Nanobody edits against a Nocardia wallacei acyl carrier protein

The starting nanobody sits against a helical stretch of the acyl carrier protein from Nocardia wallacei and reaches into the following loop.

Target: MTTYADEIEYREVVECLTRWCSEVFAASVHDLDDNTVIMDIEGADSVRMLRLLGLVEQHFDVQLMTDELPMARTVGQLAEQVVHVRCR

Starting nanobody: QVQLQESGGGLVQAGGSLRLSCAASGYTISRAIMGWYRQAPGKEREFVAAIFTNGNTYYADSVKGRFTISRDNAKNTVYLQMNSLKPEDTAVYYCAAMPLDDPDELYWGQGTQVTVSS

Modelled complex:
Amino acid sequence: MTTYADEIEYREVVECLTRWCSEVFAASVHDLDDNTVIMDIEGADSVRMLRLLGLVEQHFDVQLMTDELPMARTVGQLAEQVVHVRCR
Amino acid sequence: QVQLQESGGGLVQAGGSLRLSCAASGYTISRAIMGWYRQAPGKEREFVAAIFTNGNTYYADSVKGRFTISRDNAKNTVYLQMNSLKPEDTAVYYCAAMPLDDPDELYWGQGTQVTVSS
Repeated sequence: MTTYADEIEYREVVECLTRWCSEVFAASVHDLDDNTVIMDIEGADSVRMLRLLGLVEQHFDVQLMTDELPMARTVGQLAEQVVHVRCR
Repeated sequence: QVQLQESGGGLVQAGGSLRLSCAASGYTISRAIMGWYRQAPGKEREFVAAIFTNGNTYYADSVKGRFTISRDNAKNTVYLQMNSLKPEDTAVYYCAAMPLDDPDELYWGQGTQVTVSS
């Protein structure tokens, strides 16, 4: 169930993700938002994707790599997964 | 000096199993994301499996349910259990270490050949 608190957390997660994407992929942060397809970022590869996921799981203390979760394609989808897993 | 040494490769019939090992020296693997990649002749190196510092695992779709990555921090070794092998799994398998505390560092092993005959 989406609440006002979930919407605030979602936006905070998106902000973290865009900063980390900028650092991990050496991309300009002004080109990134929650609609960004992560693997379309210039320089994206599986190693950098794993580094991003490692940062996310460590920072938010979540497990995103399960058989029950679809692989996120966009920054927004990844943020939704973080919020969803933490609210359970 | 960081070194990763793979072992356990070989020739196996389709449907068979192999267990790969990657022993690390000069680096404590509990501080890195450890992964397995593979490269078939004429193809680019592709992701197979990873184990994160918190123990979470991630697999390529083509190997889910058949391969299991694990680590033994006391032996400084990561493993890949490969079951239900198929001819398309034939490749050189490489161990990779991706430190979180030094994000520009990437270490590769020398590779071990896995050949799956039909």

Numbering is sequential along each chain, and residues belong to the nanobody unless marked as the target's. Framework Y37 and F47, CDR2 A50 and F52, and CDR3 M98 and L106 cover a patch around target V47 and L50. The CDR3 backbone hydrogen-bonds to target R51, while N56 and Y58 meet target E57 and M65, respectively. All structures and outcomes here are computed predictions, and real binding may differ.

1. Q: I33V: keep or toss, binding-wise? A: Keep; predicted binding improves. This CDR1 side chain only grazes target L50 and G54 either way, and valine also leaves target R51. Elsewhere, T53 gains a hydrogen bond to target Q58 and K64 a salt bridge to target D67, so the smaller residue may let the nanobody settle differently. This mutant becomes the running best.

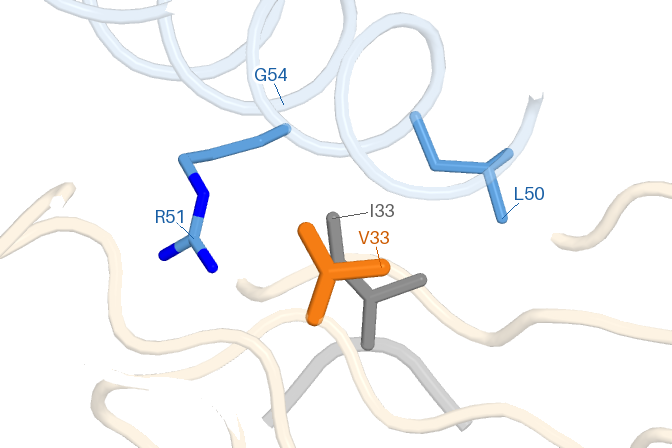
I33V, with the old side chain gray, the new one orange, and target L50, R51 and G54 blue. These views use one predicted model apiece and draw its polar contacts as dashes; the text goes by what most predictions agree on, which may be fewer bonds.

2. Q: How does P103G alter the way the nanobody recognises the target? A: Predicted recognition is essentially unchanged. Glycine loses this CDR3 position's backbone hydrogen bond to target R51 and only brushes it, suggesting that bond is dispensable. The running best keeps proline.

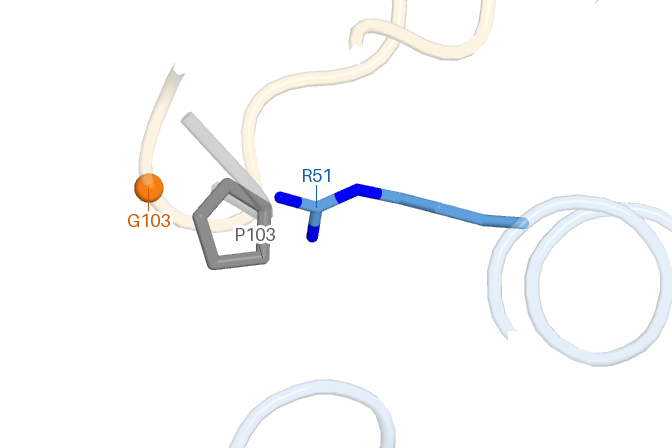
P103G beside target R51.

3. Q: Does A50I+P103W hurt binding? A: Yes, severely in the prediction, and both edits are dropped. A50 lay against target L50 and P103 bonded to target R51, but the mutant has no reliable placement. Added bulk may be responsible, though neither edit can be singled out.

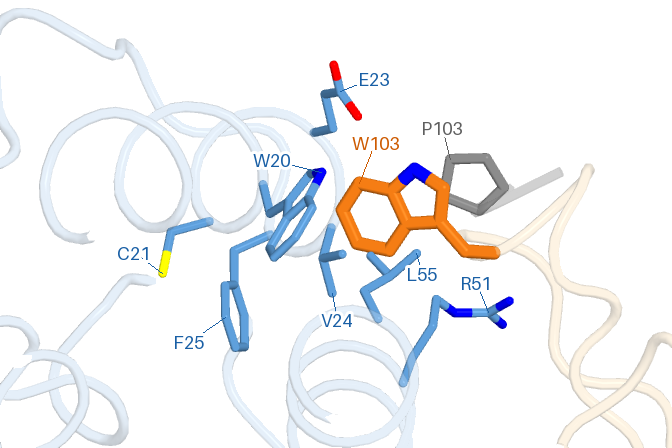
P103W laid onto the earlier design's pose, near target W20, V24, R51 and L55.

4. Q: Y58R+P99Y: keep or toss? A: Toss; predicted binding is far worse. The edits remove a CDR2 ring resting on target M65 and a CDR3 proline whose backbone bonded to target R51. No trustworthy pose emerges, and either edit could be the cause.

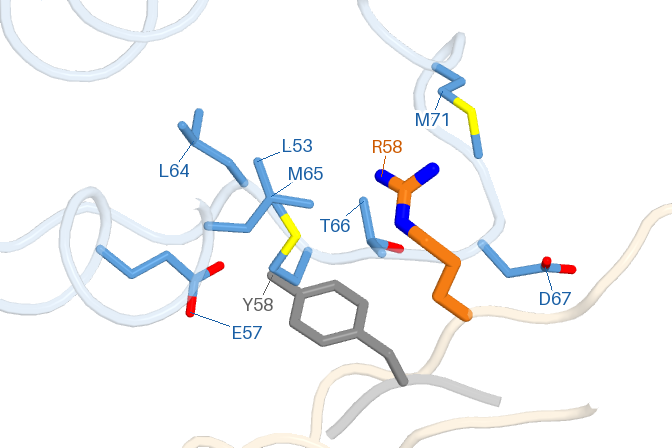
Y58R near target E57, L64, M65 and D67.

5. Q: How does Y58K alter recognition? A: Predicted recognition worsens sharply, so tyrosine stays. With no dependable pose, there are no new contacts to read. A long, positively charged side chain may be a poor neighbour for hydrophobic target M65, which could also apply to arginine.

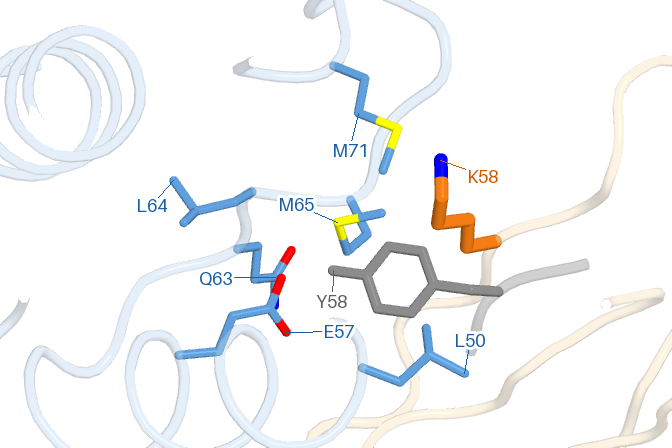
Y58K near target L64, M65 and M71.

6. Q: Does N54T+M98I hurt binding? A: No, it is predicted to help, and both edits enter the running best. In CDR2, N54 only skimmed target E57, whereas threonine packs against it and forms a hydrogen bond. In CDR3, isoleucine retains methionine's contacts with target V47 and L50 and adds target R51. Either or both could supply the gain.

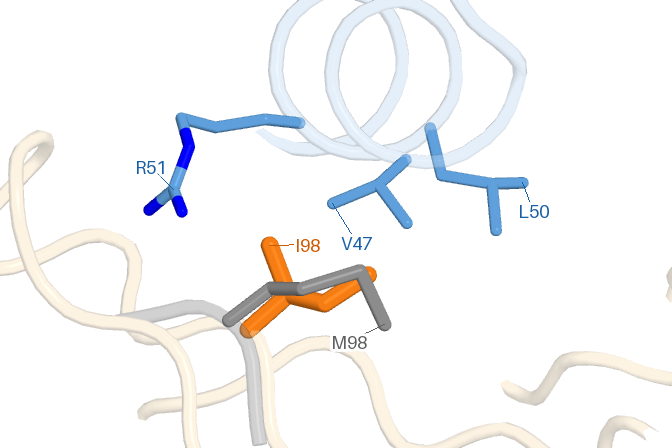
M98I with target V47, L50 and R51.

7. Q: F52Y: keep or toss? A: Toss; modelled binding is much worse. Tyrosine bonds to the backbone of target L50 and reaches target M65, but gives up phenylalanine's packing on target L53 and E57. T54 also loses its hydrogen bond to target E57. Accommodating the hydroxyl seems to pull CDR2 out of register.

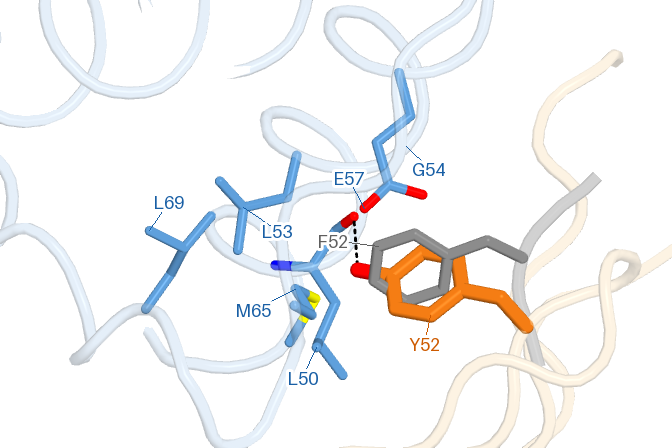
F52Y among target L50, L53, G54, E57 and M65.

8. Q: How does V33I+E105D alter recognition? A: Predicted recognition worsens, and neither edit is kept. Isoleucine presses more closely on target L50, and aspartate preserves the CDR3 backbone bond to target R51. However, T53 loses target Q58, and L100 leaves target R51 and L55. This fits the earlier preference for valine, although aspartate may contribute.

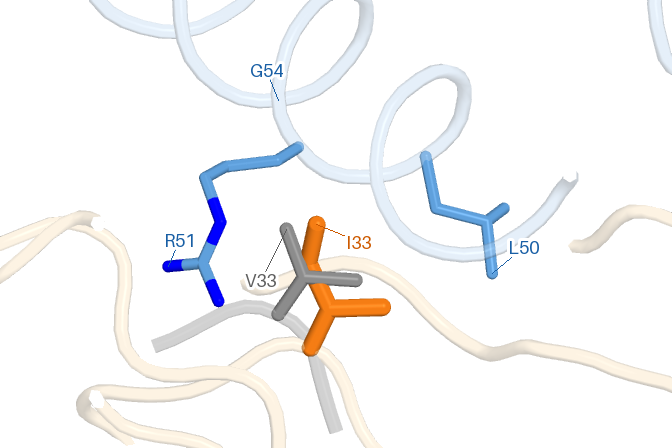
V33I with target L50, R51 and G54.

9. Q: Does P103L+E105Q hurt binding? A: No, predicted binding improves, and the pair joins the running best. Leucine trades proline's backbone bond for packing on target R51 and L55, plausibly suiting their hydrocarbon portions. Glutamine keeps glutamate's backbone bond to target R51. This mutant alone cannot apportion the credit.

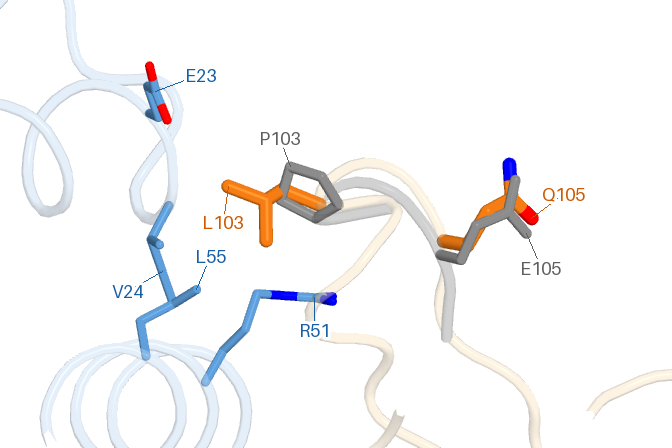
P103L+E105Q near target V24, R51 and L55.

10. Q: I98L: keep or toss? A: Toss; computed binding worsens. Leucine touches the same target residues, V47, L50 and R51, but L100 slips off target R51 and N56 loses its bond to the backbone of target L64. Isoleucine's branch near the backbone may position its surroundings better.

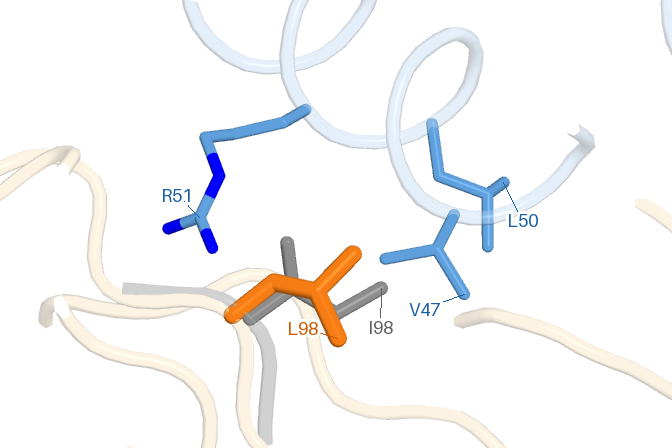
I98L with target V47, L50 and R51.

11. Q: How does Q105E alter recognition? A: Predicted recognition stays about the same, and glutamine remains. Both residues bond to target R51 through their backbone, so the charge appears unimportant. This reversal points to P103L as the source of the gain in mutant 9.

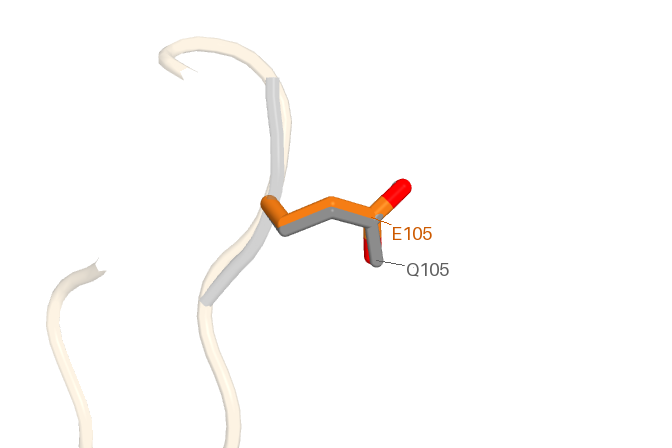
Q105E, with no target residue close enough to be drawn.

12. Q: Does A50W hurt binding? A: Yes, predicted binding falls steeply, so alanine stays. Tryptophan still touches target L50, but Y37 loses its hydrogen bonds to target S46 and the backbone of target V47. The large ring probably wedges the framework away from the helix.

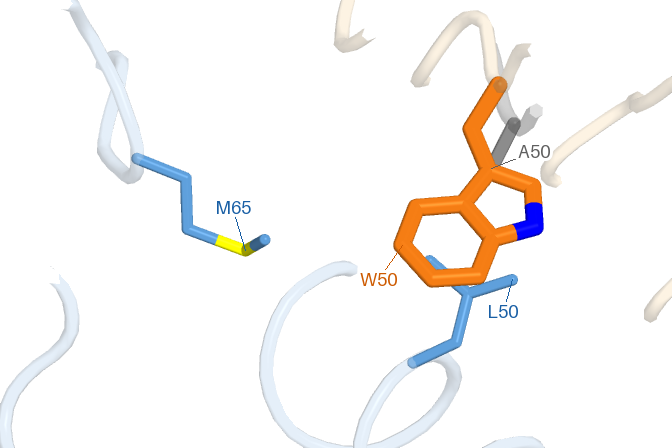
A50W beside target L50 and M65.

13. Q: Y58Q: keep or toss? A: Keep; predicted binding improves, giving a new running best. In place of tyrosine's packing on target M65, glutamine hydrogen-bonds to the backbone of target L64 and M65. A neutral amide can both donate and accept hydrogen bonds, which may explain why it suits this loop better than lysine.

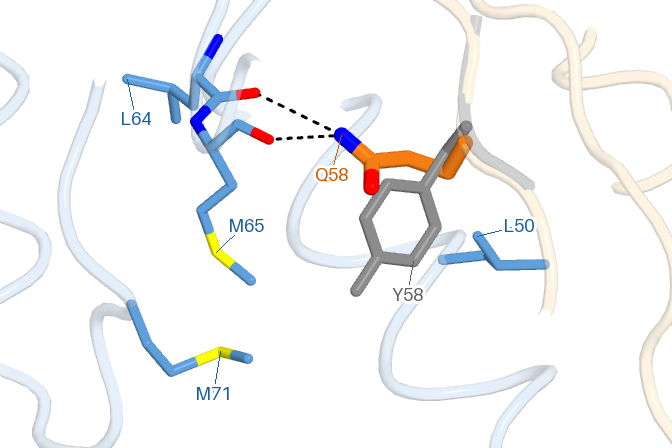
Y58Q near target L64, M65 and M71.

14. Q: How does L106I alter recognition? A: Predicted recognition hardly changes, and leucine is retained. Both isomers pack on target V47, so either hydrophobic shape seems adequate. A new backbone bond from D102 to target R51 brings no evident benefit.

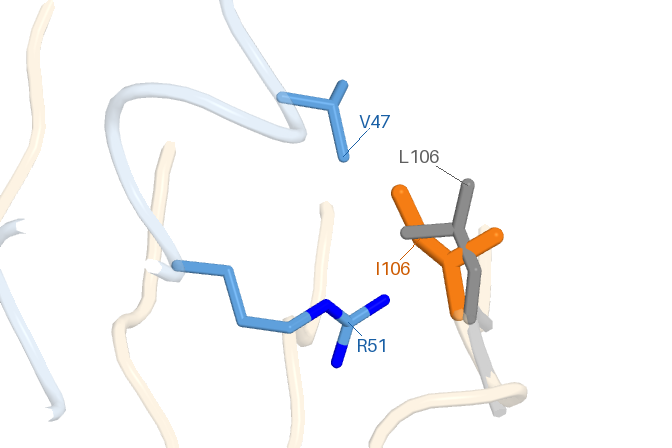
L106I beside target V47 and R51.

15. Q: Does T53H hurt binding? A: Yes, it is predicted to, and threonine stays. Histidine makes only glancing contact with target Q58, where threonine formed a hydrogen bond. The nanobody's own Q58 also loses its bonds to the target loop, suggesting that the bulkier ring shifts CDR2.

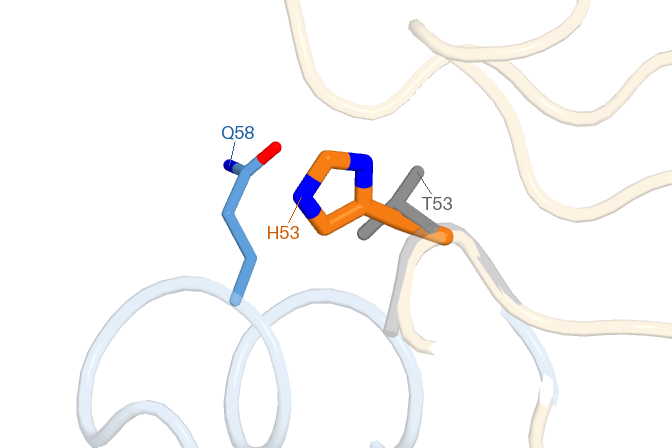
T53H beside target Q58.

16. Q: T54Q+L106Y: keep or toss? A: Toss; predicted binding worsens. Glutamine exchanges threonine's hold on the target E57 side chain for backbone bonds to target E57 and V62. Tyrosine keeps leucine's contact with target V47 and adds a bond to target R51. Meanwhile, T53 loses target Q58 and N56 loses target L64. These losses may outweigh the gains, but neither edit is isolated.

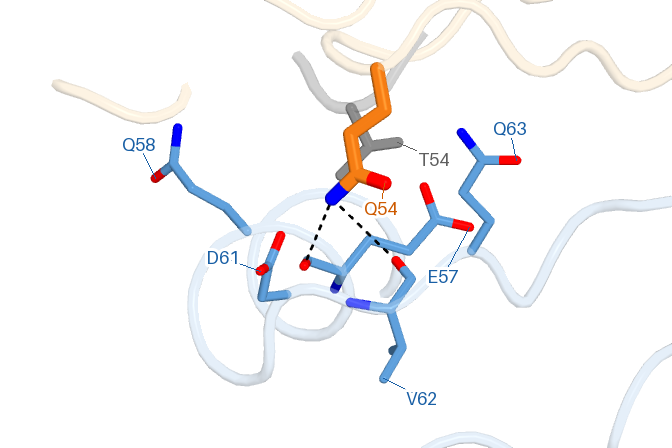
T54Q near target E57, Q58, V62 and Q63.

17. Q: How does N56F alter recognition? A: Modelled recognition worsens, so asparagine stays. Phenylalanine still lies against target E57 and Q63 but cannot replace the hydrogen bonds to target E57 and the backbone of target L64. The nanobody's Q58 loses its loop bonds too, so these polar contacts appear interdependent.

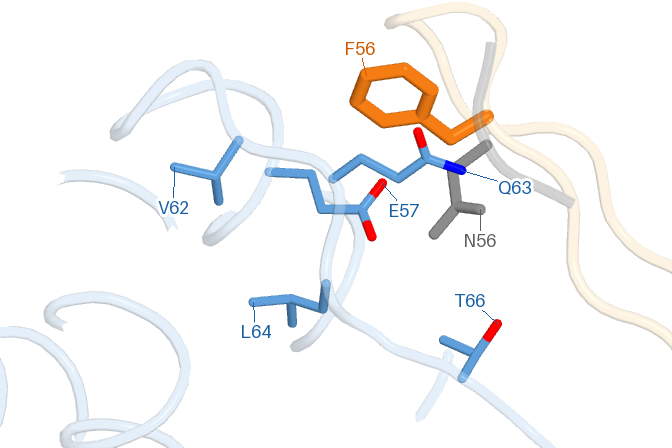
N56F near target E57, Q63 and L64.

18. Q: Does A50S hurt binding? A: No, predicted binding is essentially unchanged, and the running best keeps alanine. Serine sits against target L50 just as alanine does. Considered alongside tryptophan, it suggests that small size matters more here than hydrophobicity.

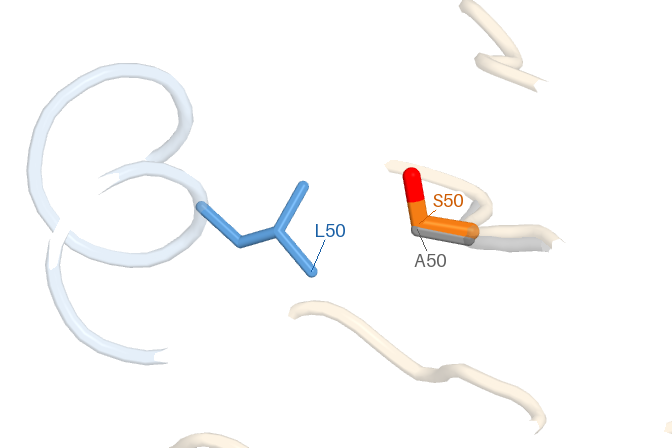
A50S beside target L50.

The best design overall is mutant 13, carrying I33V+N54T+Y58Q+M98I+P103L+E105Q. It has a confidently modelled interface and is predicted to bind far better than the start.

Final nanobody: QVQLQESGGGLVQAGGSLRLSCAASGYTISRAVMGWYRQAPGKEREFVAAIFTTGNTQYADSVKGRFTISRDNAKNTVYLQMNSLKPEDTAVYYCAAIPLDDLDQLYWGQGTQVTVSS

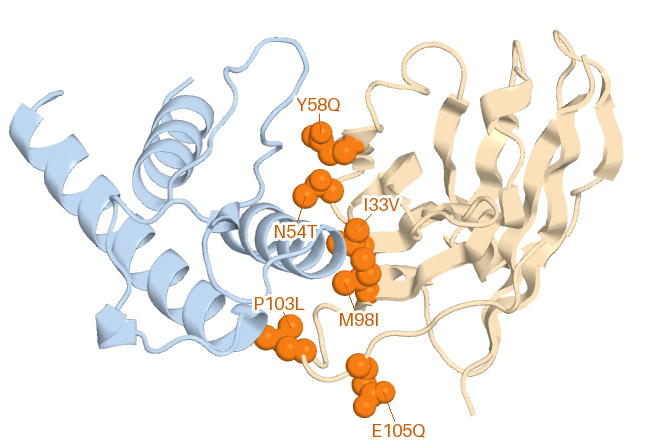
The whole final complex, with the target pale blue, the nanobody pale orange, and side chains that differ from the start as orange spheres.

Against this target, the predictions favor closely fitted hydrophobic cover over the helix. Y37, F47, F52 and I98 surround target L50, L106 and W108 rest on target V47, and L100 and L103 cover target R51 and L55. Y37 also bonds to target S46, and the CDR3 backbone to target R51. Position 50 should stay small, valine is preferred at 33, and 105 accepts glutamine or glutamate.

Toward the target's loop, the predictions favor neutral hydrogen-bonding side chains: T53 for target Q58, T54 and N56 for target E57, and N56 and Q58 for the backbone of target L64 and M65. K64 adds a salt bridge to target D67. The predictions argue against a large ring at 50, a hydroxyl on F52, rings at 53 or 56, lysine at 58 and leucine at 98, and against gaining a local contact at the expense of the CDR2 hydrogen-bond network.